# Shaping a nanobody against a transcriptional regulator

The starting design is a nanobody (VHH) that sits across helices and loops of a transcriptional regulator.

Target sequence, possibly one domain of the protein: MTSPAPLPSRLIGVTDRIPPSLSLLRGPSQGAVRLPLRLAWSGLTEFDVADARQRLTLYRTLMDCGQLDDIVRYVNAALFRRDWPRIRRLTARRVVAVWERRLPELTA

Starting nanobody: QLQLVESGGGLVQAGGSLRLSCTASGSFLNSGWFRQGPGKEREFVAYILRSSGTTYYADSVKGRFTISRDNAKNTLYLQMNSLKSEDTAVYYCAAESYALLVALVWGKGTRVTVSS

In silico complex, binder last:
Amino acid sequence: MTSPAPLPSRLIGVTDRIPPSLSLLRGPSQGAVRLPLRLAWSGLTEFDVADARQRLTLYRTLMDCGQLDDIVRYVNAALFRRDWPRIRRLTARRVVAVWERRLPELTA
Amino acid sequence: QLQLVESGGGLVQAGGSLRLSCTASGSFLNSGWFRQGPGKEREFVAYILRSSGTTYYADSVKGRFTISRDNAKNTLYLQMNSLKSEDTAVYYCAAESYALLVALVWGKGTRVTVSS
């Protein structure tokens, strides 16, 4: 298989999980978020959204493992935009490129 | 390259309905509608995932607009009911192509004017 090449499994799933606009996001700007067990791979199930380190872990977990519905439910648009410089430094370049290409407002 | 052509726009009275169509030159992945009103930035309207058929709507249109797709015809639809003057905009179809995947391919737009 040469062209078009088969897409890596991880990339195929990534685009389905990126919101078409940050305005779709409904996550809380403060308080605790409790993840369902299917997303609690690290052992942590509860995150204080006001705590920047816990929030970073929450958002990266959702980017790695969440479905679009999870991201819409748990991610706050303003906080995600504020956190994005730190998130992008900790995320694989190809994943960052996909998110920034879909959501240019992340780098605006 | 994937090409998208919107149709079905026009002038309609407030409270009325319109159905927009977006015909693609071939198969496409996830797709949706965006709009740009006079003097405003382009905004999200509706989106549908190819794999699951799951739909998403902007709050301003939820309950009034319905997105759907017909894969056999390579066509995306937007049924717009209970139209309001604030729905006046150029409506754009956007879709992920198999070739570009991440980047959205955009149509030229179709104008919808809602008179009061």
């Amino acid at each position: 298989m040469t062209s078009p090449a088969p897409l890596p499994s991880r990339l195929i799933g990534v685009t389905d999980r990126i919101p078409p606009s940050l305005s779709l996001l409904r996550g809380p700007s403060q308080g605790a978020v409790r993840l369902p067990l299917r997303l609690a791979w690290s052992g942590l199930t509860e995150f204080d959204v006001a705590d920047a380190r816990q929030r970073l872990t929450l958002y990266r977990t959702l980017m790695d493992c969440g479905q679009l519905d999870d991201i819409v439910r748990y991610v706050n648009a303003a906080l995600f935009r504020r956190d994005w410089p730190r998130i992008r430094r900790l995320t694989a370049r190809r994943v960052v490129a996909v998110w920034e290409r879909r959501l240019p407002e992340l780098t605006a | 390259q994937l090409q998208l052509v919107e149709s079905g726009g026009g002038l309609v009275q407030a409270g009325g309905s319109l159905r927009l169509s977006c015909t693609a030159s071939g198969s496409f992945l996830n797709s949706g509608w965006f709009r740009q009103g006079p003097g405003k930035e382009r905004e999200f309207v509706a989106y549908i995932l190819r794999s699951s058929g799951t739909t998403y709507y902007a709050d301003s249109v939820k309950g009034r607009f319905t997105i759907s797709r017909d894969n056999a015809k390579n066509t995306l639809y937007l049924q717009m009911n209970s139209l309001k003057s604030e729905d006046t905009a150029v409506y754009y179809c956007a879709a992920e192509s198999y070739a570009l995947l991440v980047a959205l391919v955009w149509g030229k737009g179709t104008r919808v004017t809602v008179s009061s």

All structures and binding effects here come from computation and have not been measured in a laboratory. Numbering is sequential along each chain, with no antibody scheme. Residues belong to the nanobody unless marked as the target's.

Phe44 and Tyr47 rest on target Pro20, while Tyr56 lies against target Leu24 and Leu68. Asn30 hydrogen-bonds to target Asp16, and Asp59 and Glu96 form salt bridges with target Arg26 and Arg102, respectively. Residues 101–103 lean on target Leu7, Thr15, Arg101 and their neighbours.

## Step 1

Problem: What does p.Leu101Ala do?

Solution: Predicted binding is unchanged, and Leu101 stays. Leucine touches target Leu7 and Leu11, whereas alanine only grazes the former, so this packing seems dispensable.

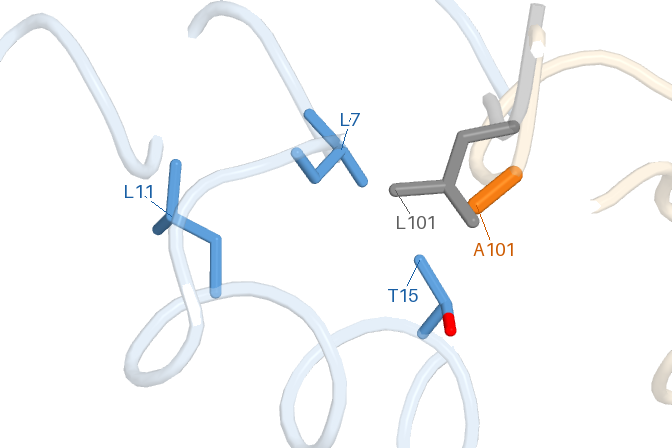
The p.Leu101Ala edit, old side chain gray and new orange, with target Leu7, Leu11 and Thr15 in blue. Only one of the repeated predictions is pictured each time, with dashes for its possible hydrogen bonds; the description keeps to bonds found in a majority of the models.

## Step 2

Problem: How does p.Tyr56Gly fare?

Solution: It is predicted to bind far more weakly and is dropped. Tyrosine covers target Leu24 and Leu68 and hydrogen-bonds to target Asp69. Glycine has no side chain for either job, and the variant cannot be placed reliably, suggesting a lost anchor.

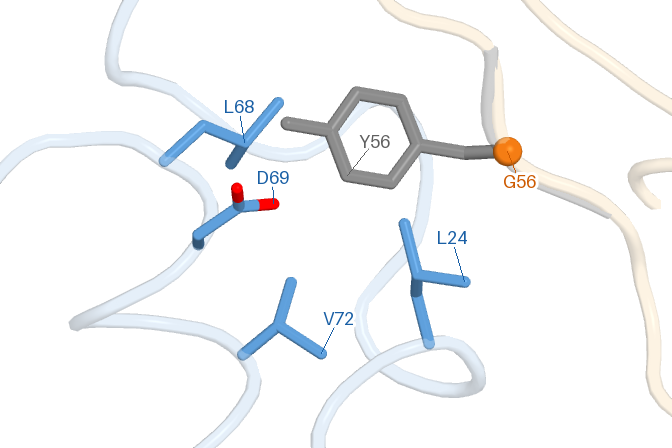
The p.Tyr56Gly variant laid onto the earlier pose, with target Leu24, Leu68 and Asp69.

## Step 3

Problem: What follows from p.Tyr47Phe/p.Thr54Arg?

Solution: The modelled interface improves, and both edits are kept. Phe47 stays on target Pro20 but gives up tyrosine's hydrogen bond to target Arg102. Where threonine had no lasting partner, Arg54 forms a salt bridge with target Asp69. That charge pairing may help, but this step cannot separate the edits.

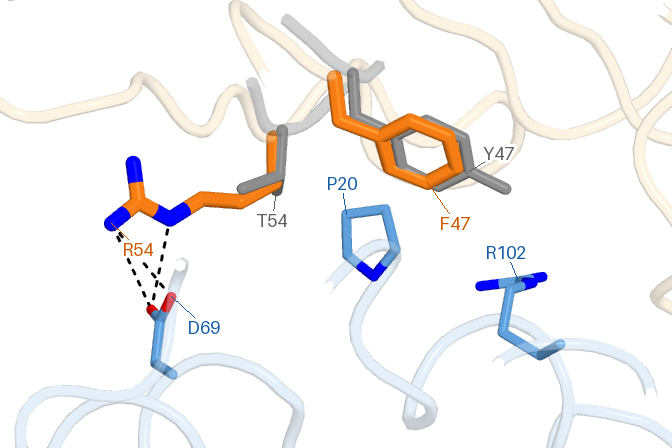
The p.Tyr47Phe/p.Thr54Arg edits with target Pro20, Asp69 and Arg102.

## Step 4

Problem: Does p.Ser51Asp change anything?

Solution: Predicted binding is about the same, so Ser51 remains. Its hydrogen bond to target Asp16 gives way to two neighbouring negative charges. A new hydrogen bond from Glu96 to target Thr15 may offset the repulsion.

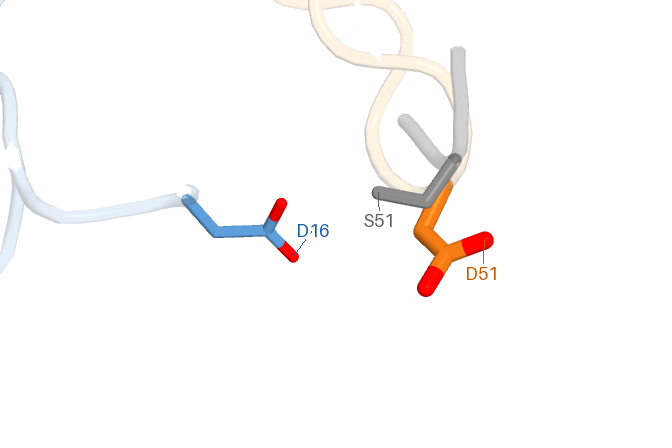
The p.Ser51Asp edit beside target Asp16.

## Step 5

Problem: How does p.Leu104Phe compare with the best design so far?

Solution: It is predicted to bind more tightly and is carried forward. Leucine made no consistent contact, while phenylalanine reaches target Pro20 and Arg102. An aromatic face plausibly suits both the proline ring and arginine's flat, charged end.

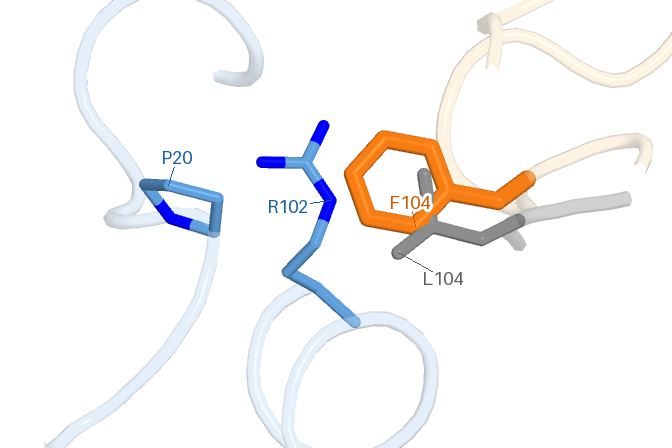
The p.Leu104Phe edit with target Pro20 and Arg102.

## Step 6

Problem: What happens with p.Tyr56Val/p.Phe104Ala?

Solution: The modelled interface deteriorates sharply, and neither edit is kept. Val56 retains only target Leu24, losing the remaining packing and the hydrogen bond. Ala104 falls short of target Pro20 and Arg102. Both rings vanish together, so their shares of the loss are unknown.

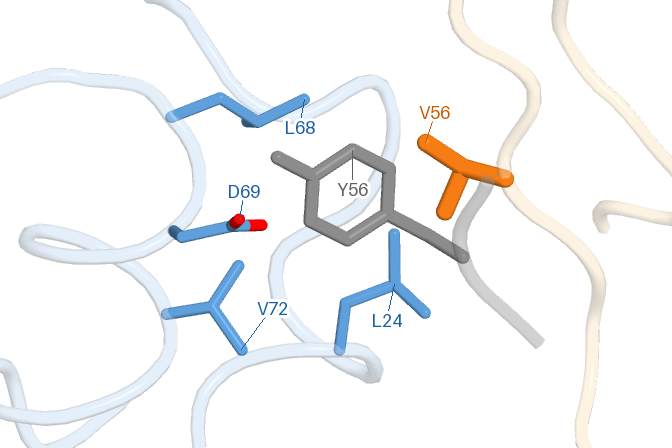
The p.Tyr56Val edit with target Leu24, Leu68, Asp69 and Val72.

## Step 7

Problem: What is the effect of p.Leu100Val?

Solution: The prediction is level, and Leu100 stays. Leucine only brushes target Arg101 and valine has no stable contact, so there was apparently little to lose.

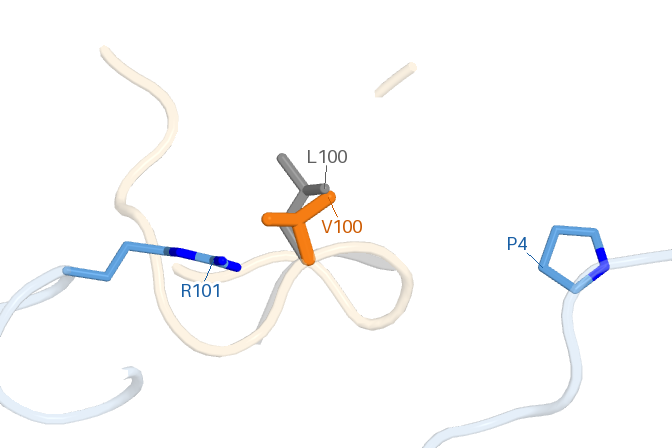
The p.Leu100Val edit with target Pro4 and Arg101.

## Step 8

Problem: How does p.Leu101Met fare?

Solution: Predicted binding is unchanged, and leucine is retained. Methionine keeps target Leu7 but loses target Ile12. As with alanine, the position appears tolerant.

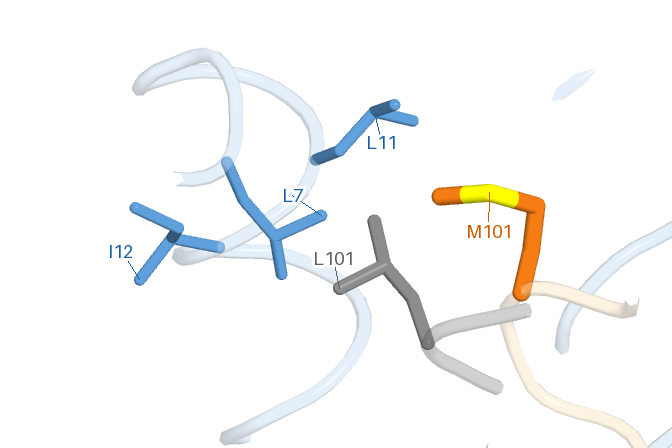
The p.Leu101Met edit with target Leu7, Leu11 and Ile12.

## Step 9

Problem: What does p.Glu96Asn do?

Solution: It ties in the prediction, so Glu96 remains. The salt bridge to target Arg102 becomes a hydrogen bond, but a negative charge near target Asp16 also disappears. These effects may cancel.

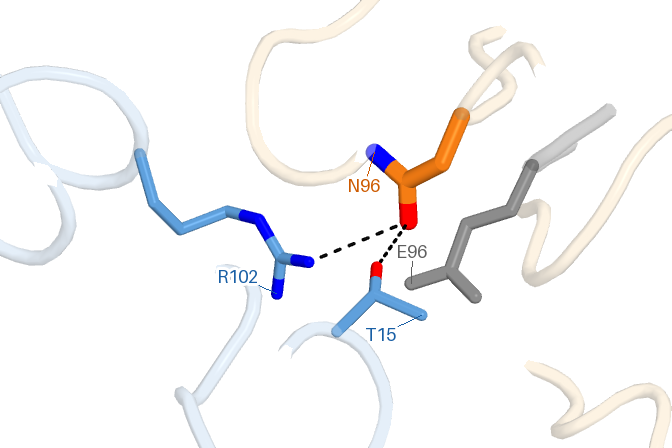
The p.Glu96Asn edit with target Thr15 and Arg102.

## Step 10

Problem: Does p.Ala103Gly change anything?

Solution: It comes out ahead in the prediction and becomes the best design so far. Both residues merely skim the target, so their own contacts do not explain the gain. Glycine may let the loop resettle: Leu100 gains target Leu7 and Leu101 gains target Ala97, while Val102 loses its packing against target Val98 and Arg101.

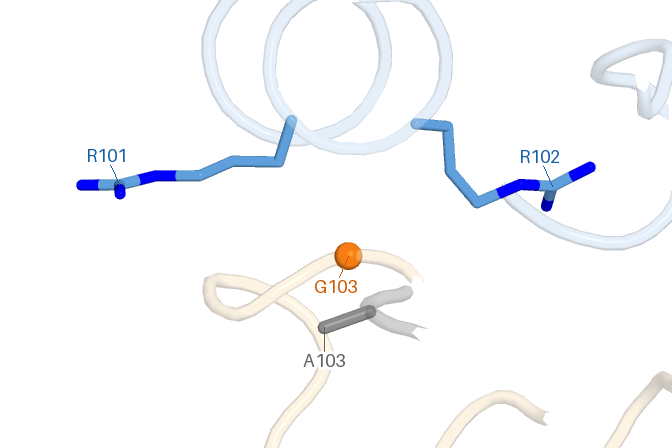
The p.Ala103Gly edit with target Arg101 and Arg102.

## Step 11

Problem: What follows from p.Tyr56Met/p.Tyr98Ile?

Solution: Predicted binding is greatly reduced, and the pair is discarded. Met56 touches target Pro20, Leu24 and Leu68 but loses the hydrogen bond to target Asp69. Ile98 loses tyrosine's faint contact with target Pro6 and Leu7. Hydrophobic packing alone may be insufficient at 56, though neither edit is isolated.

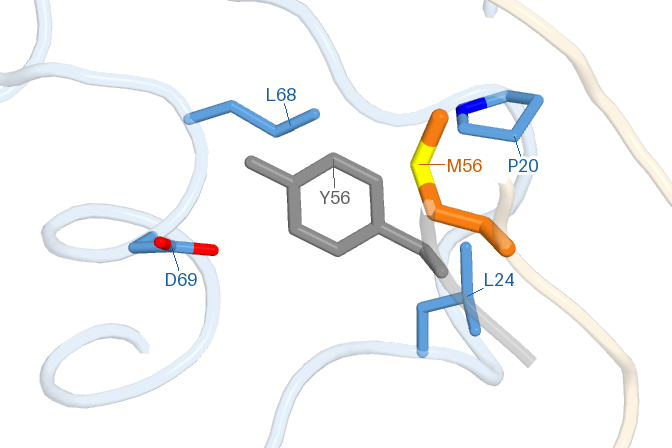
The p.Tyr56Met edit with target Pro20, Leu24, Leu68 and Asp69.

## Step 12

Problem: What is the effect of p.Phe47Leu?

Solution: It falls far behind in the prediction, so Phe47 stays. Leucine still meets target Pro20 but misses target Leu68, and Phe104 slips off that proline. The ring at 47 probably both spans this patch and supports its neighbours.

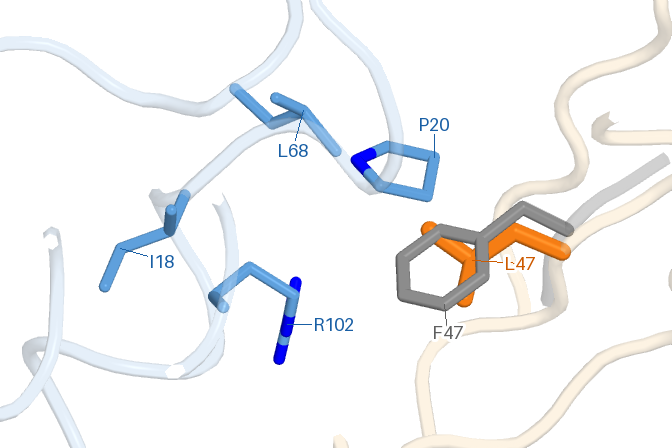
The p.Phe47Leu edit with target Ile18, Pro20, Leu68 and Arg102.

## Step 13

Problem: How does p.Phe47Tyr compare with the best design so far?

Solution: Predicted binding is unchanged, and Phe47 is retained. Tyrosine keeps the same packing and restores the hydrogen bond to target Arg102. The hydroxyl seems optional, which points to Arg54 as the likelier source of the gain in step 3.

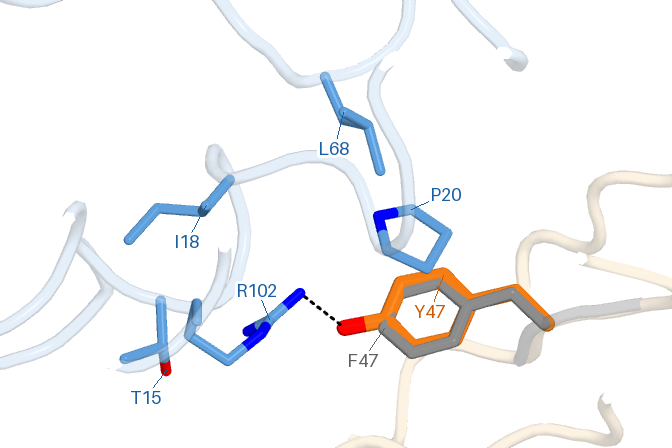
The p.Phe47Tyr edit with target Pro20, Leu68 and Arg102.

## Step 14

Problem: What happens with p.Asn30Arg/p.Ser51Arg?

Solution: The variant is predicted to bind much more weakly and is set aside. Both original residues hydrogen-bond to target Asp16. Arg30 instead bonds to the backbone of target Thr15 and Ile18, and Arg51 finds no regular partner. Despite its complementary charge, arginine may be too long at one or both positions.

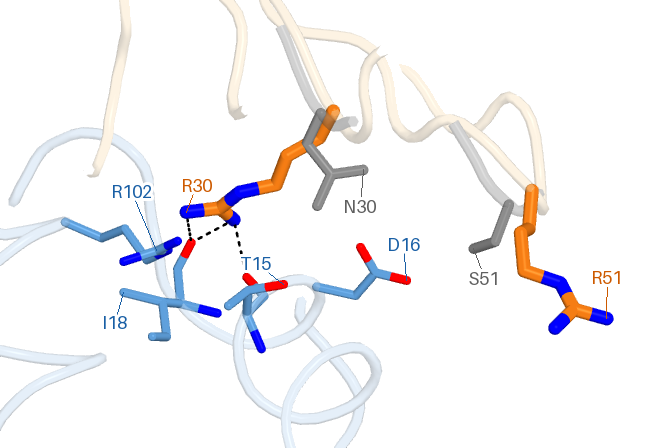
The p.Asn30Arg/p.Ser51Arg edits with target Thr15, Asp16 and Ile18.

## Step 15

Problem: What does p.Phe104Asn do?

Solution: The modelled interface deteriorates severely, so Phe104 remains. Small, polar asparagine loses the contacts with target Pro20 and Arg102, and Phe34 also leaves that proline. This single edit supports a major role for the ring.

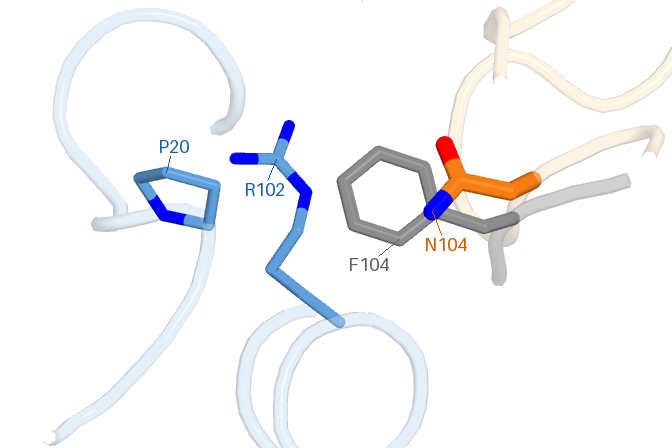
The p.Phe104Asn edit with target Pro20 and Arg102.

## Step 16

Problem: How does p.Phe47Tyr/p.Leu100Asp fare?

Solution: Predicted binding holds steady, and neither edit is adopted. Tyr47 again hydrogen-bonds to target Arg102. Asp100 swaps packing against target Leu7, Ile12 and Thr15 for a salt bridge with target Arg101. Since Tyr47 alone was neutral, this looks like an even trade.

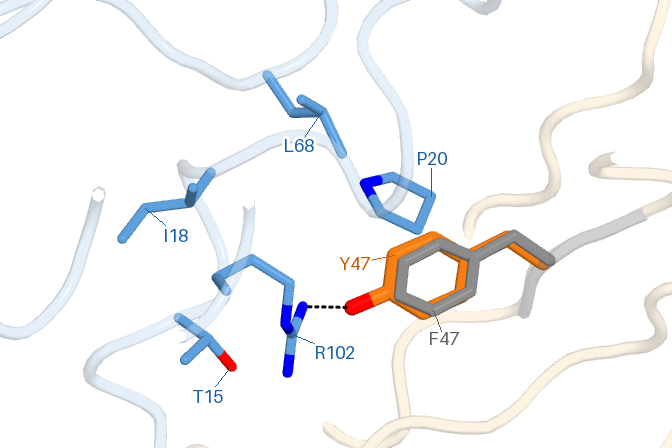
The p.Phe47Tyr edit with target Thr15, Ile18, Pro20, Leu68 and Arg102.

## Step 17

Problem: What is the effect of p.Tyr56Trp?

Solution: It draws level in the prediction, and Tyr56 stays. Tryptophan preserves the packing against target Leu24 and Leu68 and the hydrogen bond to target Asp69, probably because it too combines an aromatic surface with a donor.

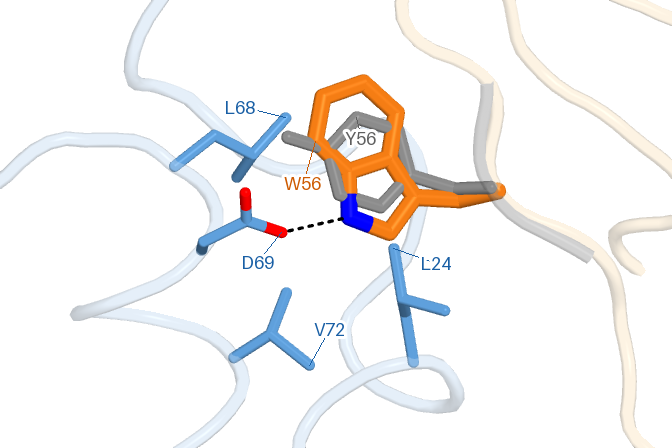
The p.Tyr56Trp edit with target Leu24, Leu68 and Asp69.

## What this target wants

The best design overall carries p.Tyr47Phe/p.Thr54Arg/p.Ala103Gly/p.Leu104Phe. It is predicted to bind far more tightly than the start, and its interface is modelled with confidence.

Final nanobody: QLQLVESGGGLVQAGGSLRLSCTASGSFLNSGWFRQGPGKEREFVAFILRSSGRTYYADSVKGRFTISRDNAKNTLYLQMNSLKSEDTAVYYCAAESYALLVGFVWGKGTRVTVSS

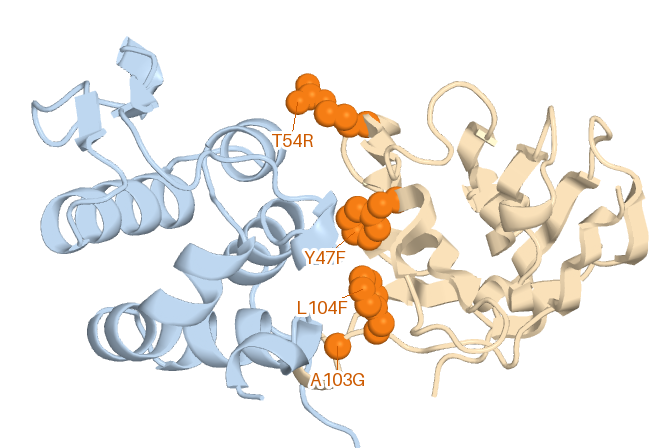
The final complex, target pale blue and nanobody pale orange, with side chains that differ from the start as orange spheres.

The predictions favor aromatic residues at three positions. Phenylalanine or tyrosine at 47 spans target Pro20 and Leu68, and phenylalanine at 104 meets target Pro20 and Arg102. Tyrosine or tryptophan at 56 covers target Leu24 and Leu68 while donating a hydrogen bond to target Asp69.

Around this core, they favor glycine at 103 and probably arginine at 54, opposite target Asp69. Positions 96, 100 and 101 tolerate the replacements tried, and 51 accepts aspartate. The predictions weigh against replacing any core ring with a nonaromatic residue, and against placing arginines at both 30 and 51, where short polar side chains meet target Asp16.